# Side-chain replacements in a minibinder against a cysteine-rich CPCC domain-containing protein

Target, a cysteine-rich CPCC domain-containing protein from Actinomycetes: MSETLRSNERYREGSCPCPCCGYLVHDSPPGSYDICRVCFWEDDLVQLRWPWYIDGANSESLVEAQNQYCTDIHAGRSRLSKWFAKKGPLKESEFRPIDPEIDNFDSVHDTKYEWPKDNTLLYWWRSSFWMRNE

Starting minibinder, 79 residues: RSIIFILFTYYAKELRELLKKGDLEAALEFIDQIRKILKDMSKTADEKDRSYIRVFLDRLDKLESDIKELMEEAKEAKQ

A model of the two together, with the target as the first chain:
Amino acid sequence: MSETLRSNERYREGSCPCPCCGYLVHDSPPGSYDICRVCFWEDDLVQLRWPWYIDGANSESLVEAQNQYCTDIHAGRSRLSKWFAKKGPLKESEFRPIDPEIDNFDSVHDTKYEWPKDNTLLYWWRSSFWMRNE
Amino acid sequence: RSIIFILFTYYAKELRELLKKGDLEAALEFIDQIRKILKDMSKTADEKDRSYIRVFLDRLDKLESDIKELMEEAKEAKQ
Repeated sequence: MSETLRSNERYREGSCPCPCCGYLVHDSPPGSYDICRVCFWEDDLVQLRWPWYIDGANSESLVEAQNQYCTDIHAGRSRLSKWFAKKGPLKESEFRPIDPEIDNFDSVHDTKYEWPKDNTLLYWWRSSFWMRNE
Repeated sequence: RSIIFILFTYYAKELRELLKKGDLEAALEFIDQIRKILKDMSKTADEKDRSYIRVFLDRLDKLESDIKELMEEAKEAKQ
């Protein structure tokens, strides 16, 4: 009985972060194809797995989208994004954009690794990042 | 690559530009147009393409709901 009351609340609505902006806007693990209501990044698993991959569900790569979002916020051009972010979703506290100097990603053209069993292991900013020890 | 995926990628890009401009009424009208096109295509699509269409329609429904919530809250804030 108490077991059902402790269902996995981690995956409630707004429990998974958008990898572009870090806000907890998704109710599913990566690959949902949902459009983030804060930064409008479309949740394409391939573009998370390979952050420089262009012409997926998003024309721009994840890295390009992160840079554009940061630039737009700094310049004050994202009124709608700021409104949605203010509305209530929390930003994951340890979230940061990809840093090519320290974050390990293989190439889509020369991949030597299979996919992780759990796609949340693709979140590069977490200690659980699947390629952290590579 | 499926024509459904290519078309939705194109439409998603235009939709995101409308949202970035804050033109919410135009965004809702564009969502209605995309939905109509996708539903028409589903009538002759094979099962694989039909499954893509269902995913894209669900996405549009979620986004439409978010836009309408924003518009409703904006009206209440002005009152």

The target's site spans strand residues, including Asp34 and Phe40, and a helical patch of Leu80, Trp83, Phe84 and Lys87. On binder helix 1, Arg16 and Leu19 rest against target Phe40. On helix 3, Arg59 meets target Asp34, Leu70 covers target Leu80 and Trp83, and Glu69 and Glu73 pair with target Lys87.

All structures and outcomes here are computed rather than measured, so real binding may differ. Each variant is built on the reference, the best design so far.

## 1. Position 12

Were the binder to take on methionine in place of Ala12, the predicted result would be a large improvement in binding. Alanine has no stable target contact, whereas methionine reaches target Ile35, plausibly covering exposed hydrophobic surface. The binder repositions, and its Arg16 gains a hydrogen bond to the backbone of target Phe40. This variant becomes the reference.

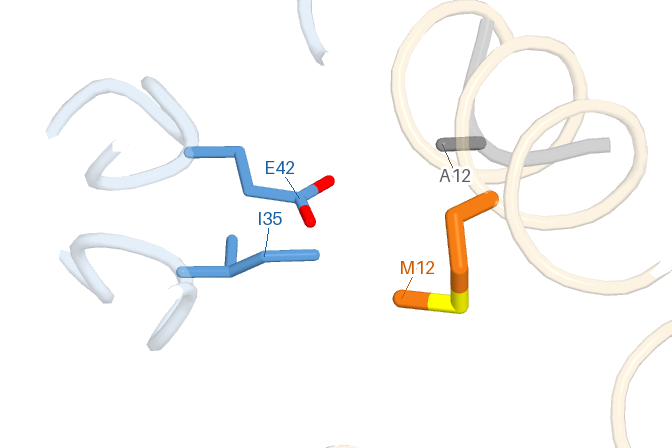
Methionine (orange) in place of Ala12 (gray), with target Ile35 and Glu42 in blue. In every panel, a dashed line is a polar contact in that particular model; the text follows the consensus of the predictions, so the two can differ.

## 2. Positions 70 and 74

The predicted binding outcome for glutamate in place of Leu70 and valine in place of Ala74, compared with the reference, is a large loss. Both new side chains touch target Trp83 in a shifted pose, and binder Arg16 loses its bond to target Asn58. Glutamate also meets target Phe84; a charge among aromatic rings may be costly, though neither replacement is isolated.

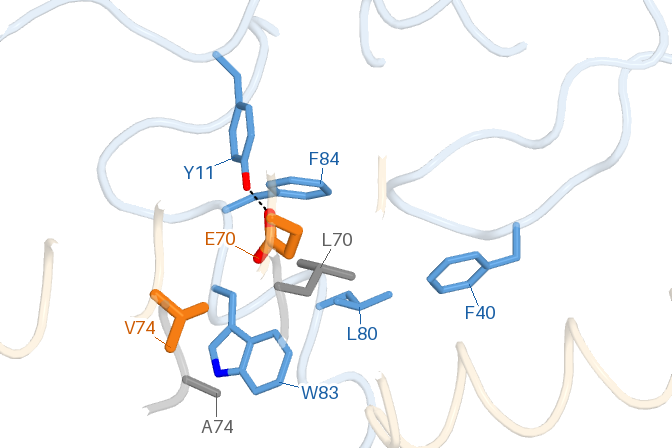
Glutamate and valine in place of Leu70 and Ala74, with target Leu80, Trp83 and Phe84.

## 3. Position 16

Methionine in place of Arg16 is expected to weaken binding greatly. Arginine forms hydrogen bonds with the target's Phe40 backbone and Asn58, and a salt bridge with its Glu60. Methionine cannot reproduce that network, which may be why this binder cannot be placed reliably.

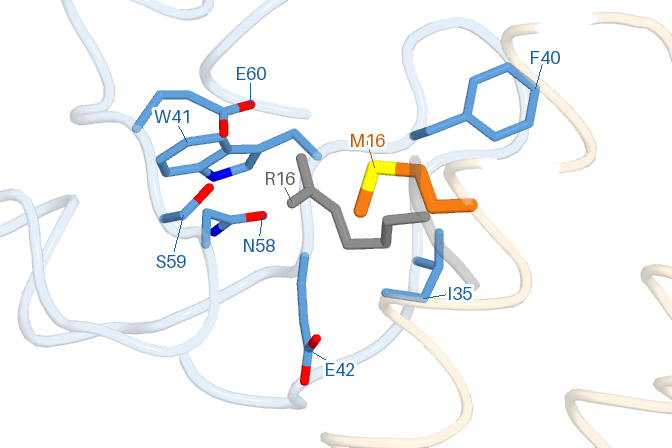
Methionine in place of Arg16, with target Phe40, Asn58 and Glu60.

## 4. Positions 9 and 13

With serine in place of Thr9 and alanine in place of Lys13, the computed result would be a loss of binding. Position 9 has no lasting contact either way. Alanine gives up lysine's hydrogen bond to the backbone of target Gly56, but the loss cannot be assigned to either replacement alone.

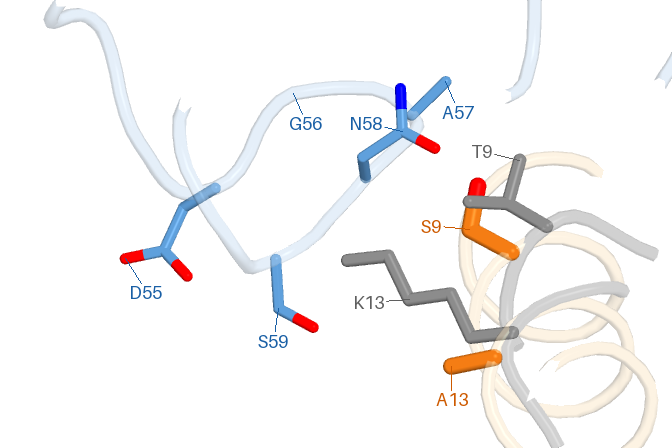
Serine and alanine in place of Thr9 and Lys13, with target Asp55 through Ser59.

## 5. Positions 55 and 66

For leucine in place of Val55 and phenylalanine in place of Asp66, the modelled outcome is a loss. Position 55 stays clear of the target. Aspartate only grazes target Arg37, while phenylalanine lies against both it and target Phe40. An acid may suit that arginine better than added bulk does.

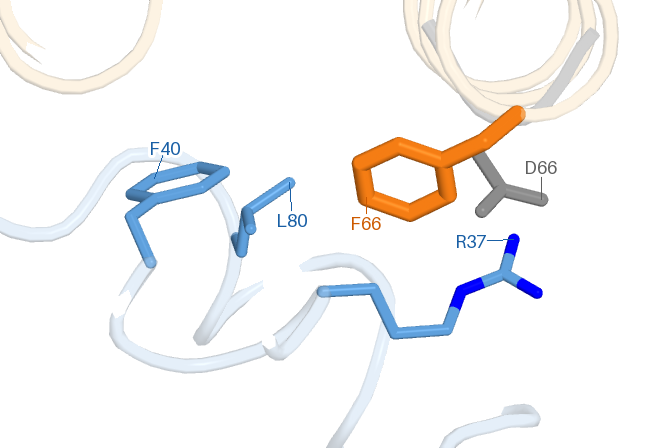
Phenylalanine in place of Asp66, with target Arg37, Phe40 and Leu80.

## 6. Positions 59 and 74

Asparagine in place of Arg59, with valine in place of Ala74, is expected to improve binding greatly. Arginine engages target Tyr33 and Glu42; the shorter asparagine instead hydrogen-bonds to the target's Asp34 and Ile35 backbone. The pose shifts, bringing binder Phe5 onto target Tyr33 and Ala57, and binder Arg1 to the backbone of target Asp55.

Valine only brushes target Arg79, so a snug amide against the strand seems the likelier cause, although it is not tested alone. Both replacements enter the reference.

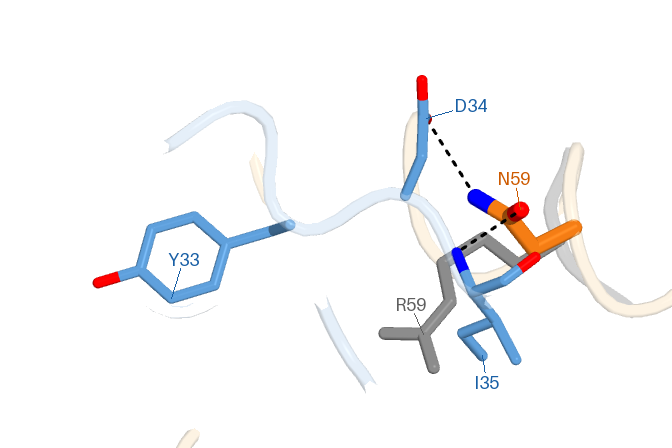
Asparagine in place of Arg59, with the old binder laid onto the new pose beside target Tyr33, Asp34 and Ile35.

## 7. Position 69

Were the binder to carry phenylalanine in place of Glu69, predicted binding would fall sharply. Glutamate lies against target Trp83, whereas the ring meets target Tyr11 and Lys87. Removing a negative charge near that lysine probably costs more than the new packing returns.

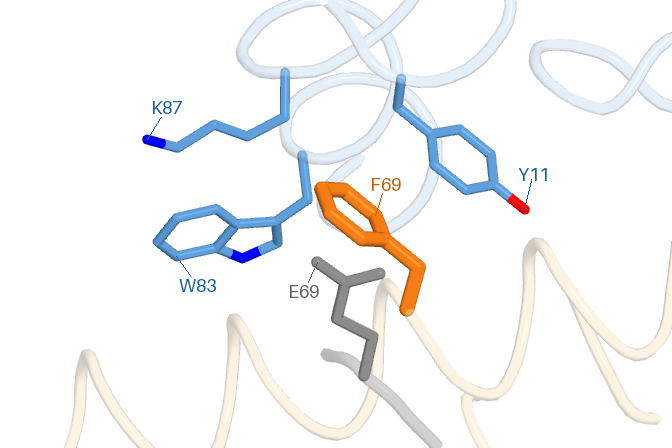
Phenylalanine in place of Glu69, with target Tyr11, Trp83 and Lys87.

## 8. Positions 5 and 73

The computed outcome for histidine in place of Phe5 and aspartate in place of Glu73 is a large loss. Histidine keeps target Tyr33 but loses target Ala57. Aspartate retains the bond to target Trp83 and adds a salt bridge with target Lys87. Binder Arg16 and Asn59 each lose a hydrogen bond, suggesting a wider disturbance that outweighs this addition.

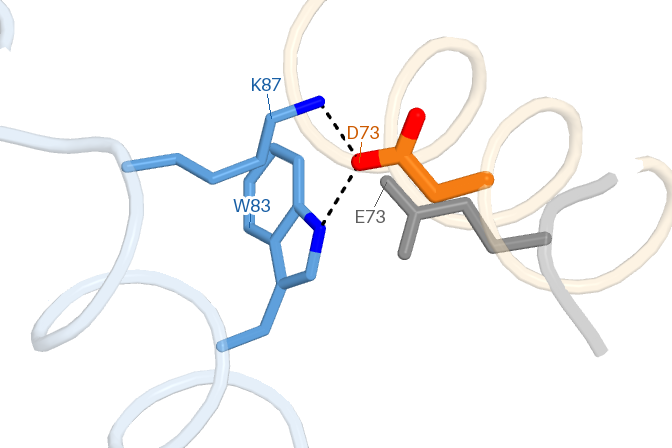
Aspartate in place of Glu73, with target Trp83 and Lys87.

## 9. Positions 13 and 19

Histidine in place of Lys13, with arginine in place of Leu19, is expected to weaken binding severely. No dependable pose emerges. Lysine only skims target Ser59, while leucine nestles against target Phe40 and Leu80, so a charge in that hydrophobic patch is the likelier problem.

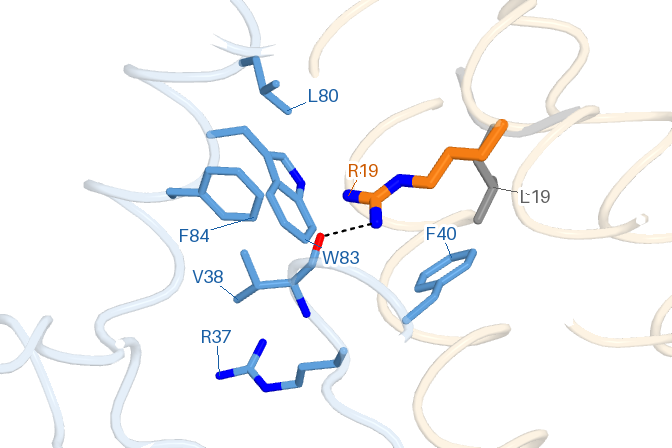
Arginine in place of Leu19, with target Arg37, Phe40, Leu80 and Phe84.

## 10. Position 16

With isoleucine in place of Arg16, the predicted result would be a loss of binding. Isoleucine still touches target Phe40 but cannot hydrogen-bond to its backbone or to target Asn58. Packing alone appears insufficient here.

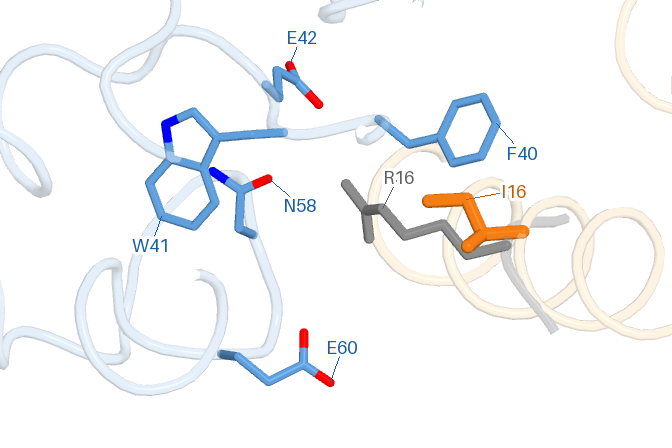
Isoleucine in place of Arg16, with target Phe40, Asn58 and Glu60.

## 11. Positions 52 and 73

For histidine in place of Tyr52 and glutamine in place of Glu73, the modelled outcome is a large loss. Histidine loses tyrosine's packing with target Tyr33 and its hydrogen bond to target Glu42. Glutamine stays beside target Trp83 without glutamate's hydrogen bond. Either replacement could be responsible.

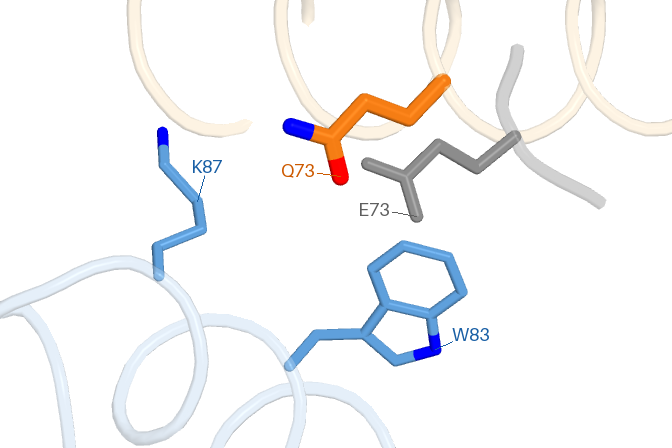
Glutamine in place of Glu73, with target Trp83 and Lys87.

## 12. Positions 8 and 13

Glutamine in place of Phe8, with alanine in place of Lys13, is expected to improve binding. Before and after, position 8 has no stable contact and position 13 only grazes target Ser59, so the contacts do not explain the gain. The same alanine accompanies a loss in variant 4, with a different partner and reference. Both replacements are carried forward.

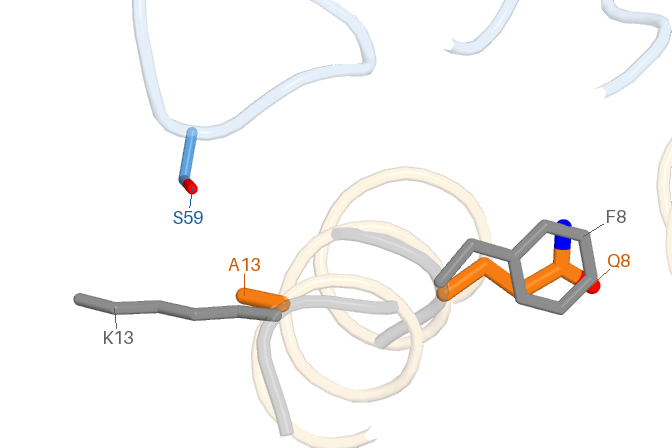
Glutamine and alanine in place of Phe8 and Lys13, with target Ser59.

## 13. Position 16

Were the binder to take on tryptophan in place of Arg16, computed binding would drop steeply. The ring touches target Phe40 but makes neither of arginine's hydrogen bonds. The pose shifts, and binder Phe5 and Thr9 lose their packing with target Ala57. Arginine's polar tip again seems essential.

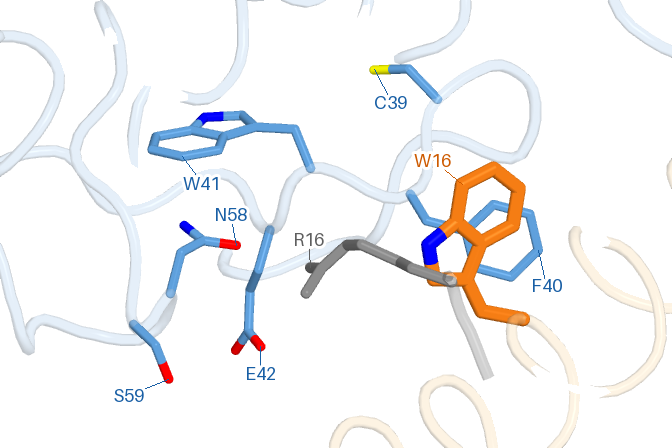
Tryptophan in place of Arg16, with target Phe40, Trp41 and Asn58.

## 14. Positions 67 and 69

The predicted outcome for leucine in place of both Ile67 and Glu69 is a large loss. Position 67 gives up only a faint contact with target Leu80. Position 69 trades target Trp83 and a salt bridge with target Lys87 for target Arg10 and Tyr11. As in variant 7, a nonpolar residue seems a poor substitute for the acid.

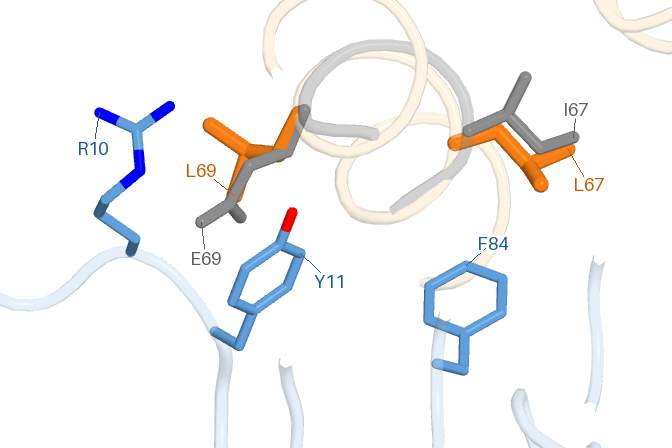
Leucines in place of Ile67 and Glu69, with the old binder laid onto the new pose beside target Arg10, Tyr11 and Phe84.

## 15. Position 19

Methionine in place of Leu19 is expected to weaken binding greatly. It keeps target Phe40 and Leu80 and also reaches target Phe84, but binder Arg16 loses its backbone bond to target Phe40. The longer side chain may unsettle helix 1, whose Phe5 and Thr9 also lose contacts.

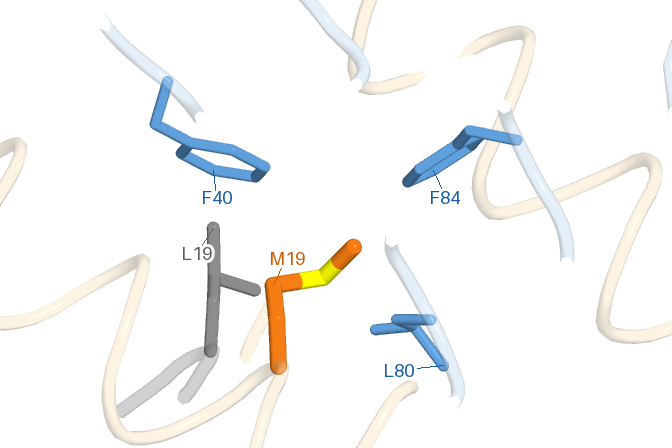
Methionine in place of Leu19, with target Phe40, Leu80 and Phe84.

## 16. Positions 19 and 70

With phenylalanine in place of Leu19 and arginine in place of Leu70, the modelled result would be a large loss of binding. Both leucines touch target Leu80, and without them the binder's placement is uncertain. Added bulk, added charge or both may be at fault.

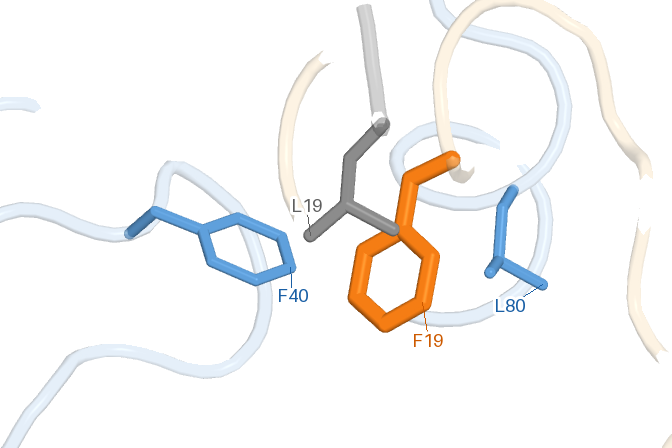
Phenylalanine in place of Leu19, with target Phe40 and Leu80.

## 17. Position 70

Against the reference, the computed outcome for methionine in place of Leu70 is a large loss. Both residues touch target Arg79, Leu80 and Trp83, so local contacts offer no explanation. Binder Phe5, Thr9 and Arg16 lose contacts, hinting that leucine's shape helps seat the whole binder.

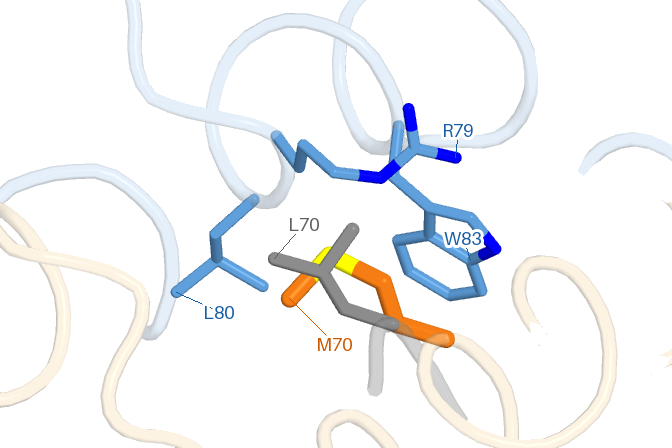
Methionine in place of Leu70, with target Arg79, Leu80 and Trp83.

## 18. Positions 55 and 67

Methionine in place of Val55, with phenylalanine in place of Ile67, is expected to weaken binding severely. Methionine keeps valine's contact with target Tyr33, and phenylalanine newly reaches target Phe40. Binder Phe5 leaves target Gly56 and Ala57, and binder Arg16 loses its bond to target Asn58, perhaps through crowding.

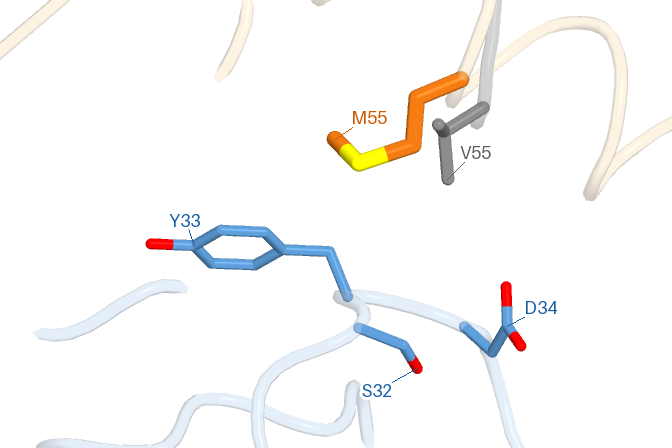
Methionine in place of Val55, with target Ser32, Tyr33 and Asp34.

## Final design

Variant 12 is the best overall and is predicted to bind far better than the start. It carries the new residues Gln8, Met12, Ala13, Asn59 and Val74.

Final sequence: RSIIFILQTYYMAELRELLKKGDLEAALEFIDQIRKILKDMSKTADEKDRSYIRVFLDNLDKLESDIKELMEEVKEAKQ

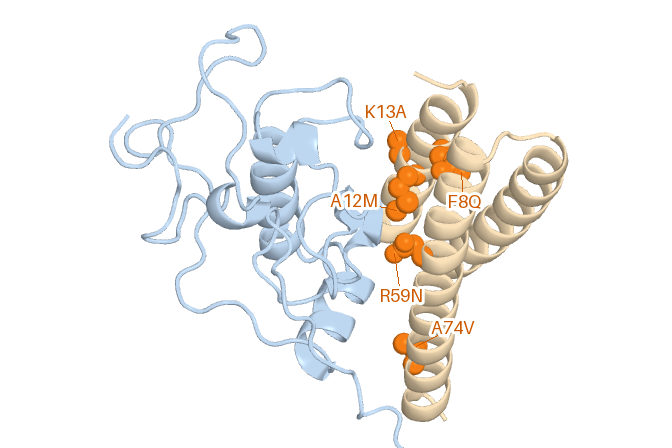
The final complex, with the target pale blue, the binder pale orange and side chains that differ from the start as orange spheres.

## What this target wants from a binder

Along the target's strands, the predictions favor methionine at binder position 12 to cover target Ile35 and, less certainly, a short amide at 59 to bond with target Asp34 and Ile35. At 16 they favor arginine, whose bonds to target Phe40 and Asn58 are lost with the hydrophobic substitutes. Binder Phe5 and Tyr52 supply aromatic contacts to target Tyr33, though neither is tested alone.

At the helical patch, they favor leucines at binder positions 19 and 70 around target Leu80, where even methionine fares badly. Glutamate suits position 69, and probably 73, beside target Trp83 and Lys87.

They disfavor charge or bulk in place of those leucines, and nonpolar residues at 16 and 69. Extra local packing is no assurance of better predicted binding, especially when helix 1 loses its hydrogen bonds or its hold on the target's Gly56–Asn58 loop.